Q: What is the target?

A: It is a PqqD family protein from Candidatus Portnoybacteria, possibly just one domain of it.

Q: And the site?

A: Mostly strands, carrying hydrophobic I19, I24, F35, V38 and F39 among charged K17, R22 and E36, plus helical F83 and R86.

Q: The target sequence is MEKLNSIYRKNPTVVTKKIGDRIIIVPTQQQTNDFESVFSLNDMAAGIWVMIDGQTPLSTIKERIFQTFDVAPKQAHKDLTDFVLRLKGLNMILLC

The starting design, an 88-residue minibinder, is MKFIDLDEEEIEEFIEAKNLAAELIRDLRKSLKEGDEEDRFLLRALLRKFIKAYRILAEAIENGDAKDFAFFFFDPDGGMIRFRVKEN

A model of the two together, with the target as the first chain:
């Protein structure tokens, strides 16, 4: 269960690239810069990813999603928590 | 080598992934041509992987099935599409 006062930072092994209008994230091996998977993020996921900066609590990220995207507050909460859990399971973010 | 038959939903997902790969290939080529890349090696590696992904997806869509070793893993939930392309 993700607490909204939690603050996450990006795993430093994950490379972020903007290609055209899209954000691409690449989890790499620390020692070889080797990668198996490349992820393309949609607009909301890209916004969340950018806001994961080691200083912004999830409650603030949730409010910014609601203000920026045409989603209901309950849906914004679900979308954020689901995405955070997925990033955590893929070791792309770390709890501060 | 093992082939997996695709149902209609899987074919639609593969079409979406193929179109995304095509857009990324175009934009990667533009980025490499414009010459503003401190990580040009990474961009070229990404370009190769998306070209391979495009070809695998196009073949799978045409045949209605996919090779299990060249399987393009597609994860549509949560705002991410994963391109998992093996070298061999």
């Amino acid at each position: 269960m993700e607490k909204l006062n939690s603050i996450y930072r990006k795993n430093p092994t994950v490379v972020t690239k903007k290609i055209g209008d899209r954000i691409i994230i690449v989890p790499t091996q620390q020692q070889t810069n080797d990668f198996e998977s490349v992820f393309s993020l949609n607009d909301m996921a890209a916004g969340i990813w950018v806001m994961i900066d080691g200083q912004t609590p999830l409650s603030t990220i949730k409010e910014r999603i609601f203000q920026t995207f045409d989603v209901a507050p309950k849906q914004a909460h679900k979308d954020l928590t689901d995405f955070v859990l997925r990033l955590k399971g893929l070791n792309m973010i770390l709890l501060c | 080598m093992k082939f997996i038959d695709l149902d209609e939903e899987e074919i639609e997902e593969f079409i979406e992934a193929k179109n995304l790969a095509a857009e990324l290939i175009r934009d990667l080529r533009k980025s490499l041509k414009e010459g503003d890349e401190e990580d040009r090696f990474l961009l070229r590696a990404l370009l190769r992987k998306f070209i391979k992904a495009y070809r695998i997806l196009a073949e799978a869509i045409e045949n209605g099935d996919a090779k299990d070793f060249a399987f393009f893993f597609f994860d549509p939930d949560g705002g991410m599409i994963r391109f998992r392309v093996k070298e061999n």

How do they meet?

A: The binder's first two helices lie against the site, and its fourth strand pairs with the target's backbone at V38, S40 and N42. All structures and outcomes here are computed, not measured. Swaps are in the binder, and each mutant is built on and compared with the incumbent, the best design so far.

Q: What does L to N at position 24 do? This first-helix leucine rests against target I19, R22 and I24.

A: The mutant ranks far worse. N24 hydrogen-bonds to target S40 and the binder shifts. A small polar amide probably cannot replace leucine on that greasy patch.

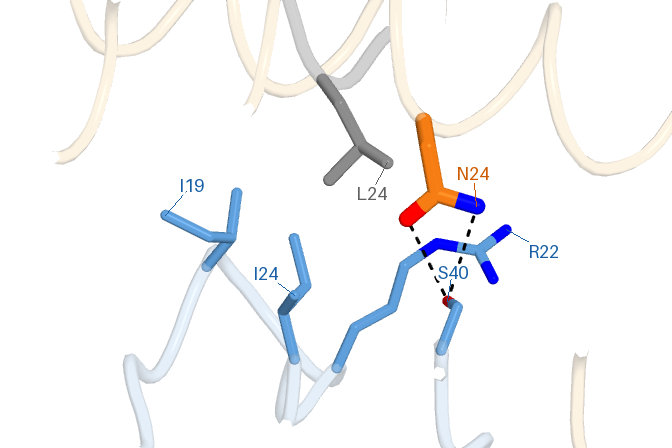
L to N at position 24 near target I19, R22, I24 and S40, with the old side chain gray, the new orange and target residues blue. These views use one predicted model apiece and draw its polar contacts as dashes; some don't hold up in repeat predictions, and the text doesn't count them.

Q: Take L to F at position 28, L to Y at 43 and R to A at 82. In the target, L28 touches I19, L43 grazes K17, and R82 lies along S37 and F39.

A: Predicted affinity falls steeply, and no reliable arrangement emerges. Crowding by the rings or loss of arginine's long chain could be responsible.

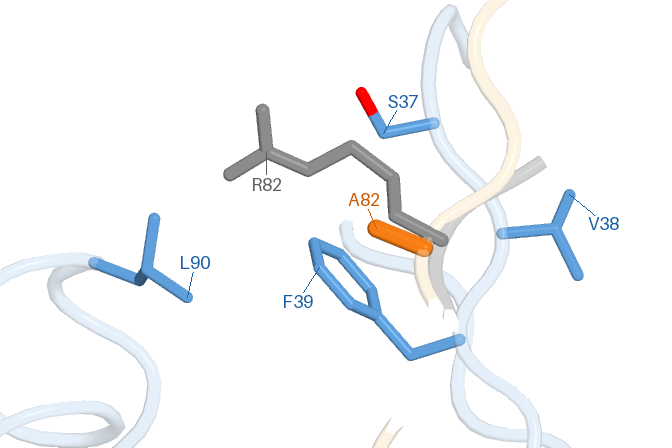
R to A at position 82, with target S37, V38, F39 and L90.

Q: And L to V at position 28, M to I at 80 and R to I at 84? L28 meets target I19; on the fourth strand, M80 reaches target F39, L41, F83 and R86, and R84 pairs with target E36.

A: This is predicted to bind much worse. V28 keeps I19, but I80 retains only target F83 and the E36 salt bridge disappears. The blame cannot be divided.

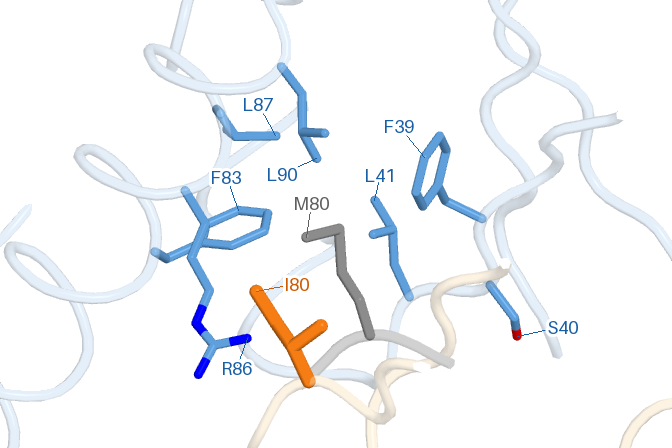
M to I at position 80, with target F39, L41, F83 and R86.

Q: What about F to V at position 83, whose backbone hydrogen-bonds to target V38?

A: It is predicted to impair binding severely. The bond survives, and binder R84 merely loosens against target E36. The contacts explain little; perhaps the ring supports the binder's fold.

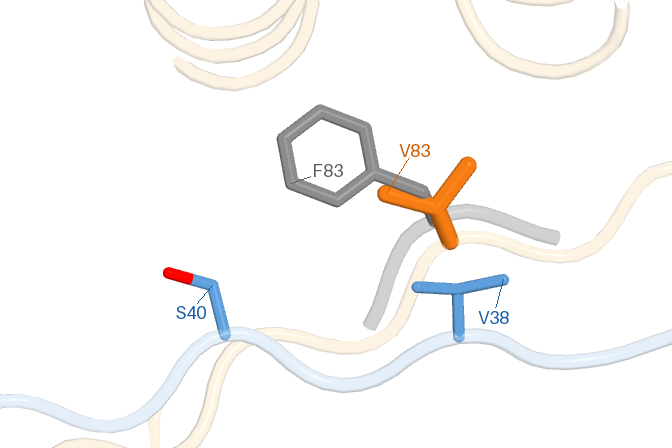
F to V at position 83, with target V38 and S40.

Q: Second-helix F50 leans on target V38. How does F to R at position 50 fare?

A: Far worse in rank, without a dependable docking. Burying a charge against valine is likely costly.

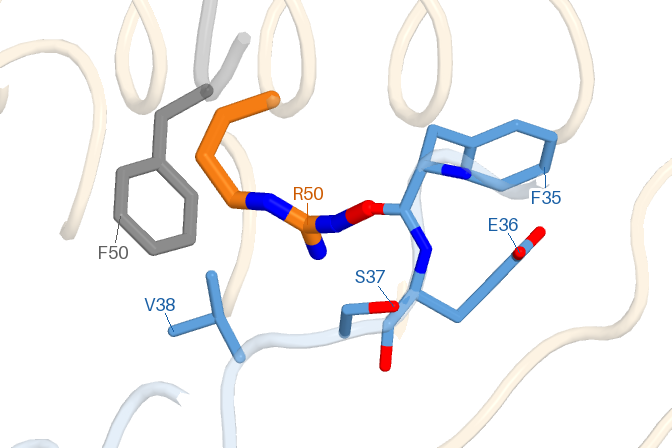
F to R at position 50, with target F35 through V38.

Q: And K to I at position 49, where lysine lies against target F35?

A: Predicted affinity rises, making this the incumbent. I49 keeps F35, and binder V85 joins it there, although binder R84 releases target E36. An uncharged hydrophobic side chain plausibly suits the ring better.

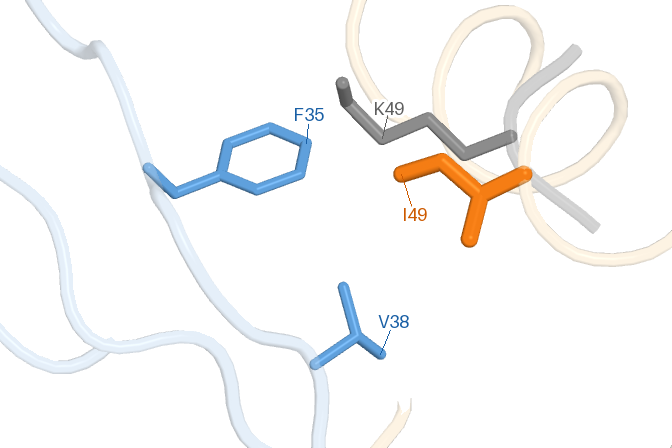
K to I at position 49, with target F35 and V38.

Q: Consider A to K at position 45, M to I at 80 and R to K at 82. On the target, A45 brushes F35, M80 spans F39, L41, F83 and R86, and R82 touches F39 and hydrogen-bonds to S37.

A: The mutant ranks far worse. K45 gains a salt bridge to target E36, but I80 loses L41, K82 loses S37, and binder L42 and V85 leave F35. Those losses may outweigh the new charge pair.

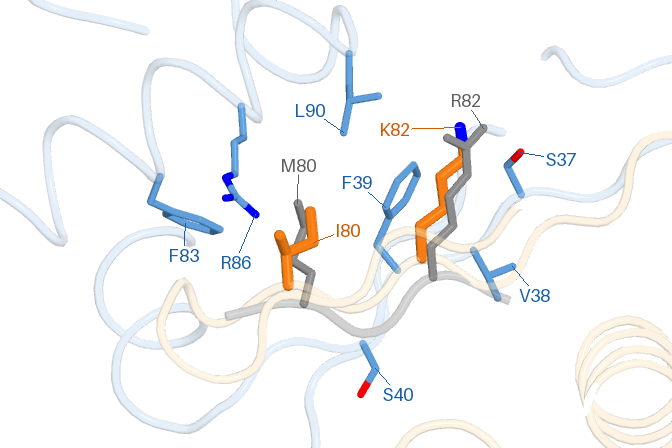
M to I at position 80 and R to K at 82, with target S37, F39, F83 and R86.

Q: What of D to Q at position 39, M to H at 80 and R to A at 82? Loop residue D39 forms a salt bridge with target K17, while M80 and R82 flank target F39.

A: They are predicted to impair binding heavily, leaving the placement uncertain. Removing a charge pair and hydrophobic cover together may be too much.

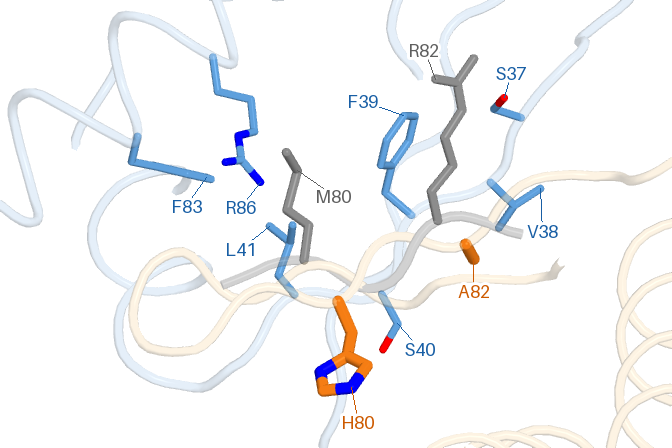
M to H at position 80 and R to A at 82, laid onto the earlier pose, with target S37, F39, L41 and F83.

Q: Now E to R at position 23, L to I at 28 and E to L at 37? E23 pairs with target R22, L28 touches target I19, and E37 has no lasting partner.

A: Predicted affinity is about unchanged, so the incumbent stays. I28 keeps I19, while R23 and L37 hold nothing steadily. The R22 salt bridge seems dispensable here.

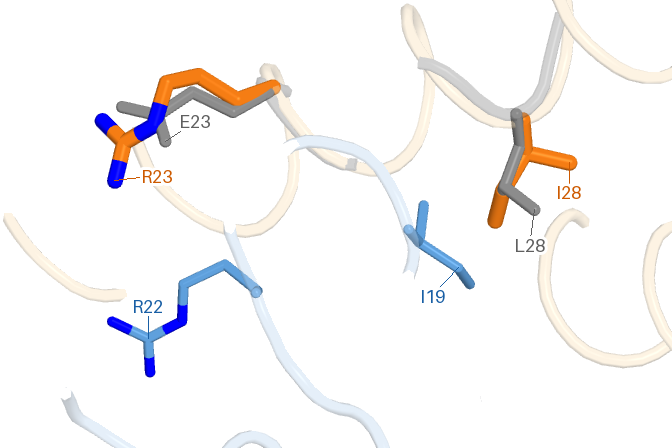
L to I at position 28 and E to R at 23, with target I19 and R22.

Q: Suppose L to N at position 28, L to W at 46 and D to E at 75. Their target partners are I19, V38 and, by salt bridge, R86.

A: That ranks far worse, and the prediction settles on no trustworthy complex. Tryptophan may overfill the space beside V38, though no swap is isolated.

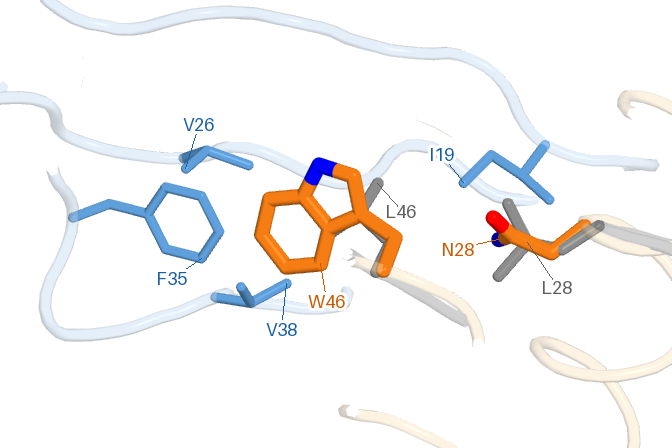
L to W at position 46 and L to N at 28, laid onto the earlier pose, with target I19 and V38.

Q: How about L to M at position 20, L to E at 28 and L to R at 42? These leucines contact target R22, I19 and F35, respectively.

A: Predicted affinity drops sharply. The binder docks differently: M20 meets target I24 and S40, E28 pairs with K17, and R42 skims V15. The new charges probably disfavor the original hydrophobic fit.

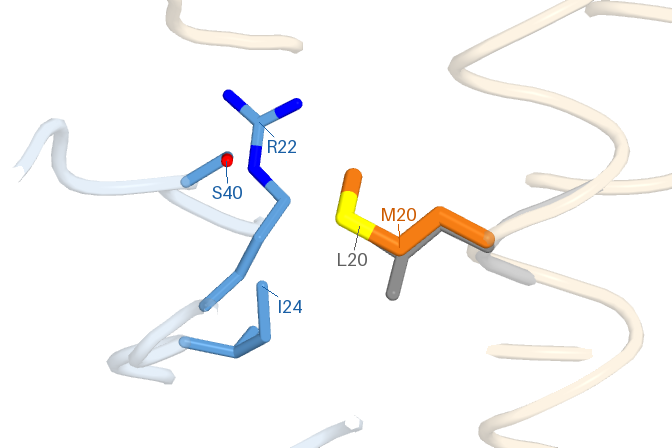
L to M at position 20, with the old binder laid onto the new pose, near target R22, I24 and S40.

Q: And E to R at position 37, I to W at 81 and F to L at 83? E37 is unpartnered; the others make backbone bonds to target S40 and V38.

A: The mutant is predicted to bind far worse. Both bonds persist and W81 adds side-chain contact with S40, so the contacts offer no explanation. As with valine, losing the ring at binder position 83 may matter.

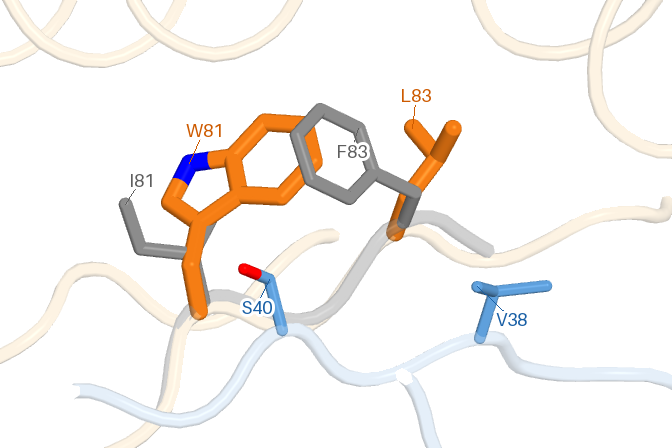
F to L at position 83 and I to W at 81, with target V38 and S40.

Q: Take F to E at position 69, M to I at 80 and E to K at 87. Loop residues F69 and E87 lack steady target contacts; M80 covers target F39, L41, F83 and R86.

A: This ranks better and becomes the incumbent. On the target, E69 grazes F35, I80 keeps F39 and L41, and K87 lies along N33 through E36, with a backbone bond to D34. Lysine may suit that acidic stretch, though credit is shared. Isoleucine at 80 evidently can be tolerated.

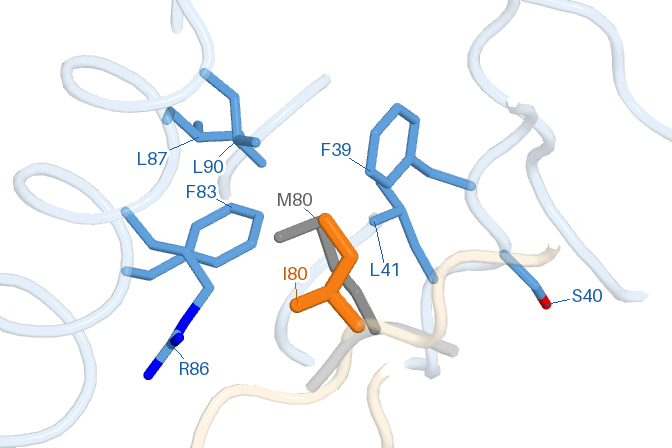
M to I at position 80, with target F39, L41, F83 and R86.

Q: What about L to T at position 28, S to M at 31 and K to P at 86? L28 touches target I19, S31 is free, and K86 rests on target F35.

A: They are predicted to improve binding, and all carry forward. T28 nearly leaves I19, but M31 and binder F50 reach it, while P86 keeps F35. Methionine may take over the hydrophobic cover, and proline may stiffen the strand's end.

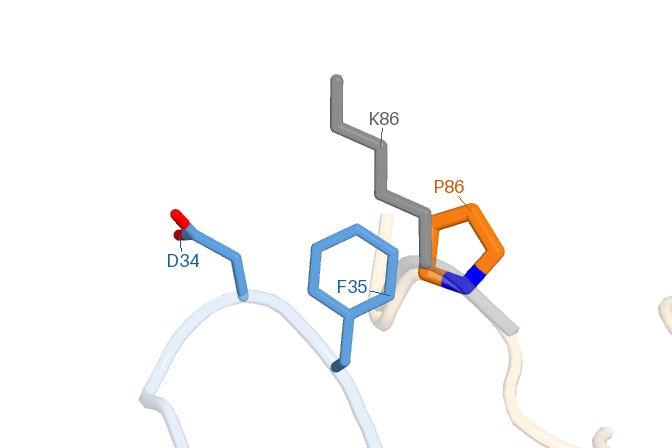
K to P at position 86, with target D34 and F35.

Q: And T to Y at position 28, L to Q at 46 and F to W at 83? In the target, T28 brushes I19, L46 touches I19 and V38, and binder F83 both bonds to and rests against V38.

A: Predicted affinity falls. Y28 reaches target I19 and I24, and W83 adds F39 and S40, but Q46 moves to V26 and binder L24 loses its partners. The larger rings may displace well-fitted leucine, and glutamine is probably too polar.

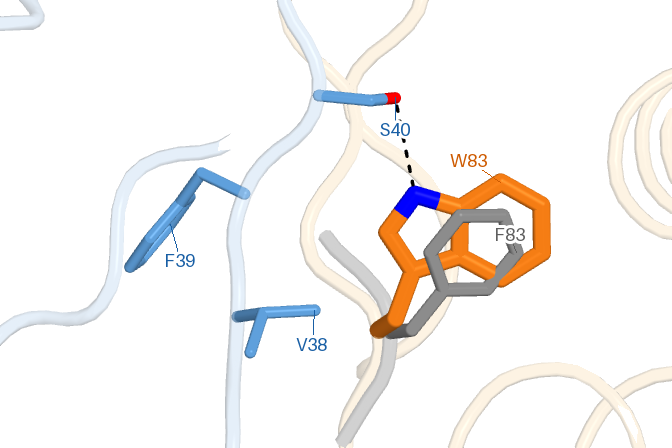
F to W at position 83, with target V38, F39 and S40.

Q: What do E to Q at position 69, G to A at 78 and I to L at 80 do? On the target, E69 skims F35, G78 skims A45 and F83, and I80 meets F39 and L41.

A: The mutant ranks about the same, and the incumbent stands. Q69 settles against target F35, A78 against F83, and L80 adds F83 and R86. Extra contact alone seems insufficient.

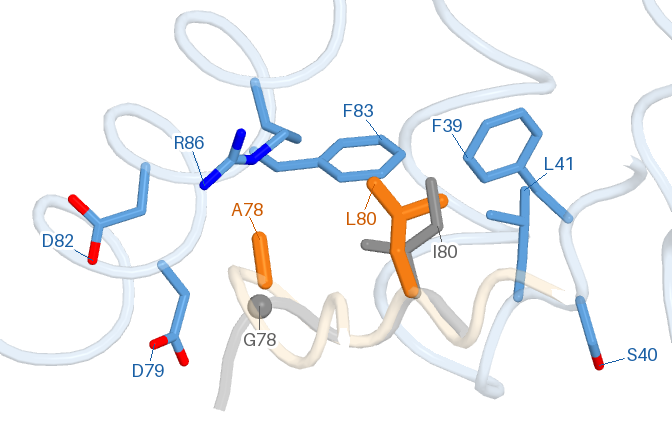
I to L at position 80 and G to A at 78, with target F39, L41, F83 and R86.

Q: Which design is best overall?

A: The one carrying T28, M31, I49, E69, I80, P86 and K87. It ranks far better than the start, with a confidently predicted interface.

Its sequence is MKFIDLDEEEIEEFIEAKNLAAELIRDTRKMLKEGDEEDRFLLRALLRIFIKAYRILAEAIENGDAKDEAFFFFDPDGGIIRFRVPKN

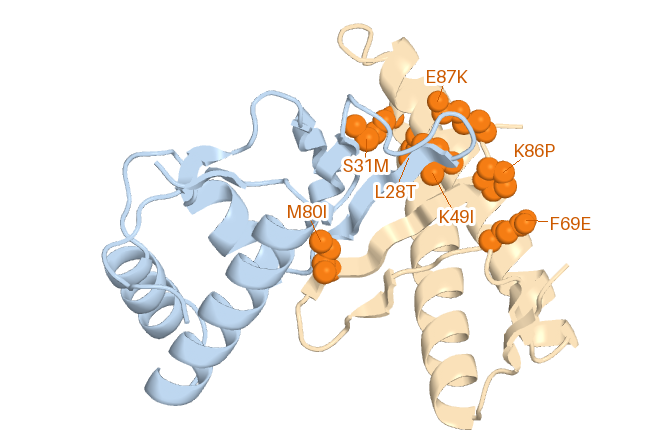
The final complex, target pale blue and binder pale orange, with side chains that differ from the start as orange spheres.

Q: What does this target want from a binder?

A: The predictions favor a strand whose backbone, from binder position 79 to 87, pairs with target N42, S40, V38, E36 and D34. Beside it, they favor hydrophobic binder residues L24, M31, L46, I49 and F50 over target I19, I24 and V38, with phenylalanine at 83 and an aliphatic side chain at 80 against target F39 and L41.

With less certainty, they support binder R82 at target S37, K87 by the acidic D34 and E36, and aspartates at 39 and 75 facing target K17 and R86. They disfavor asparagine at 24, arginine at 50, smaller side chains at 83 and, tentatively, bulky rings at 28 or 46. New salt bridges do not appear to repay lost hydrophobic fit.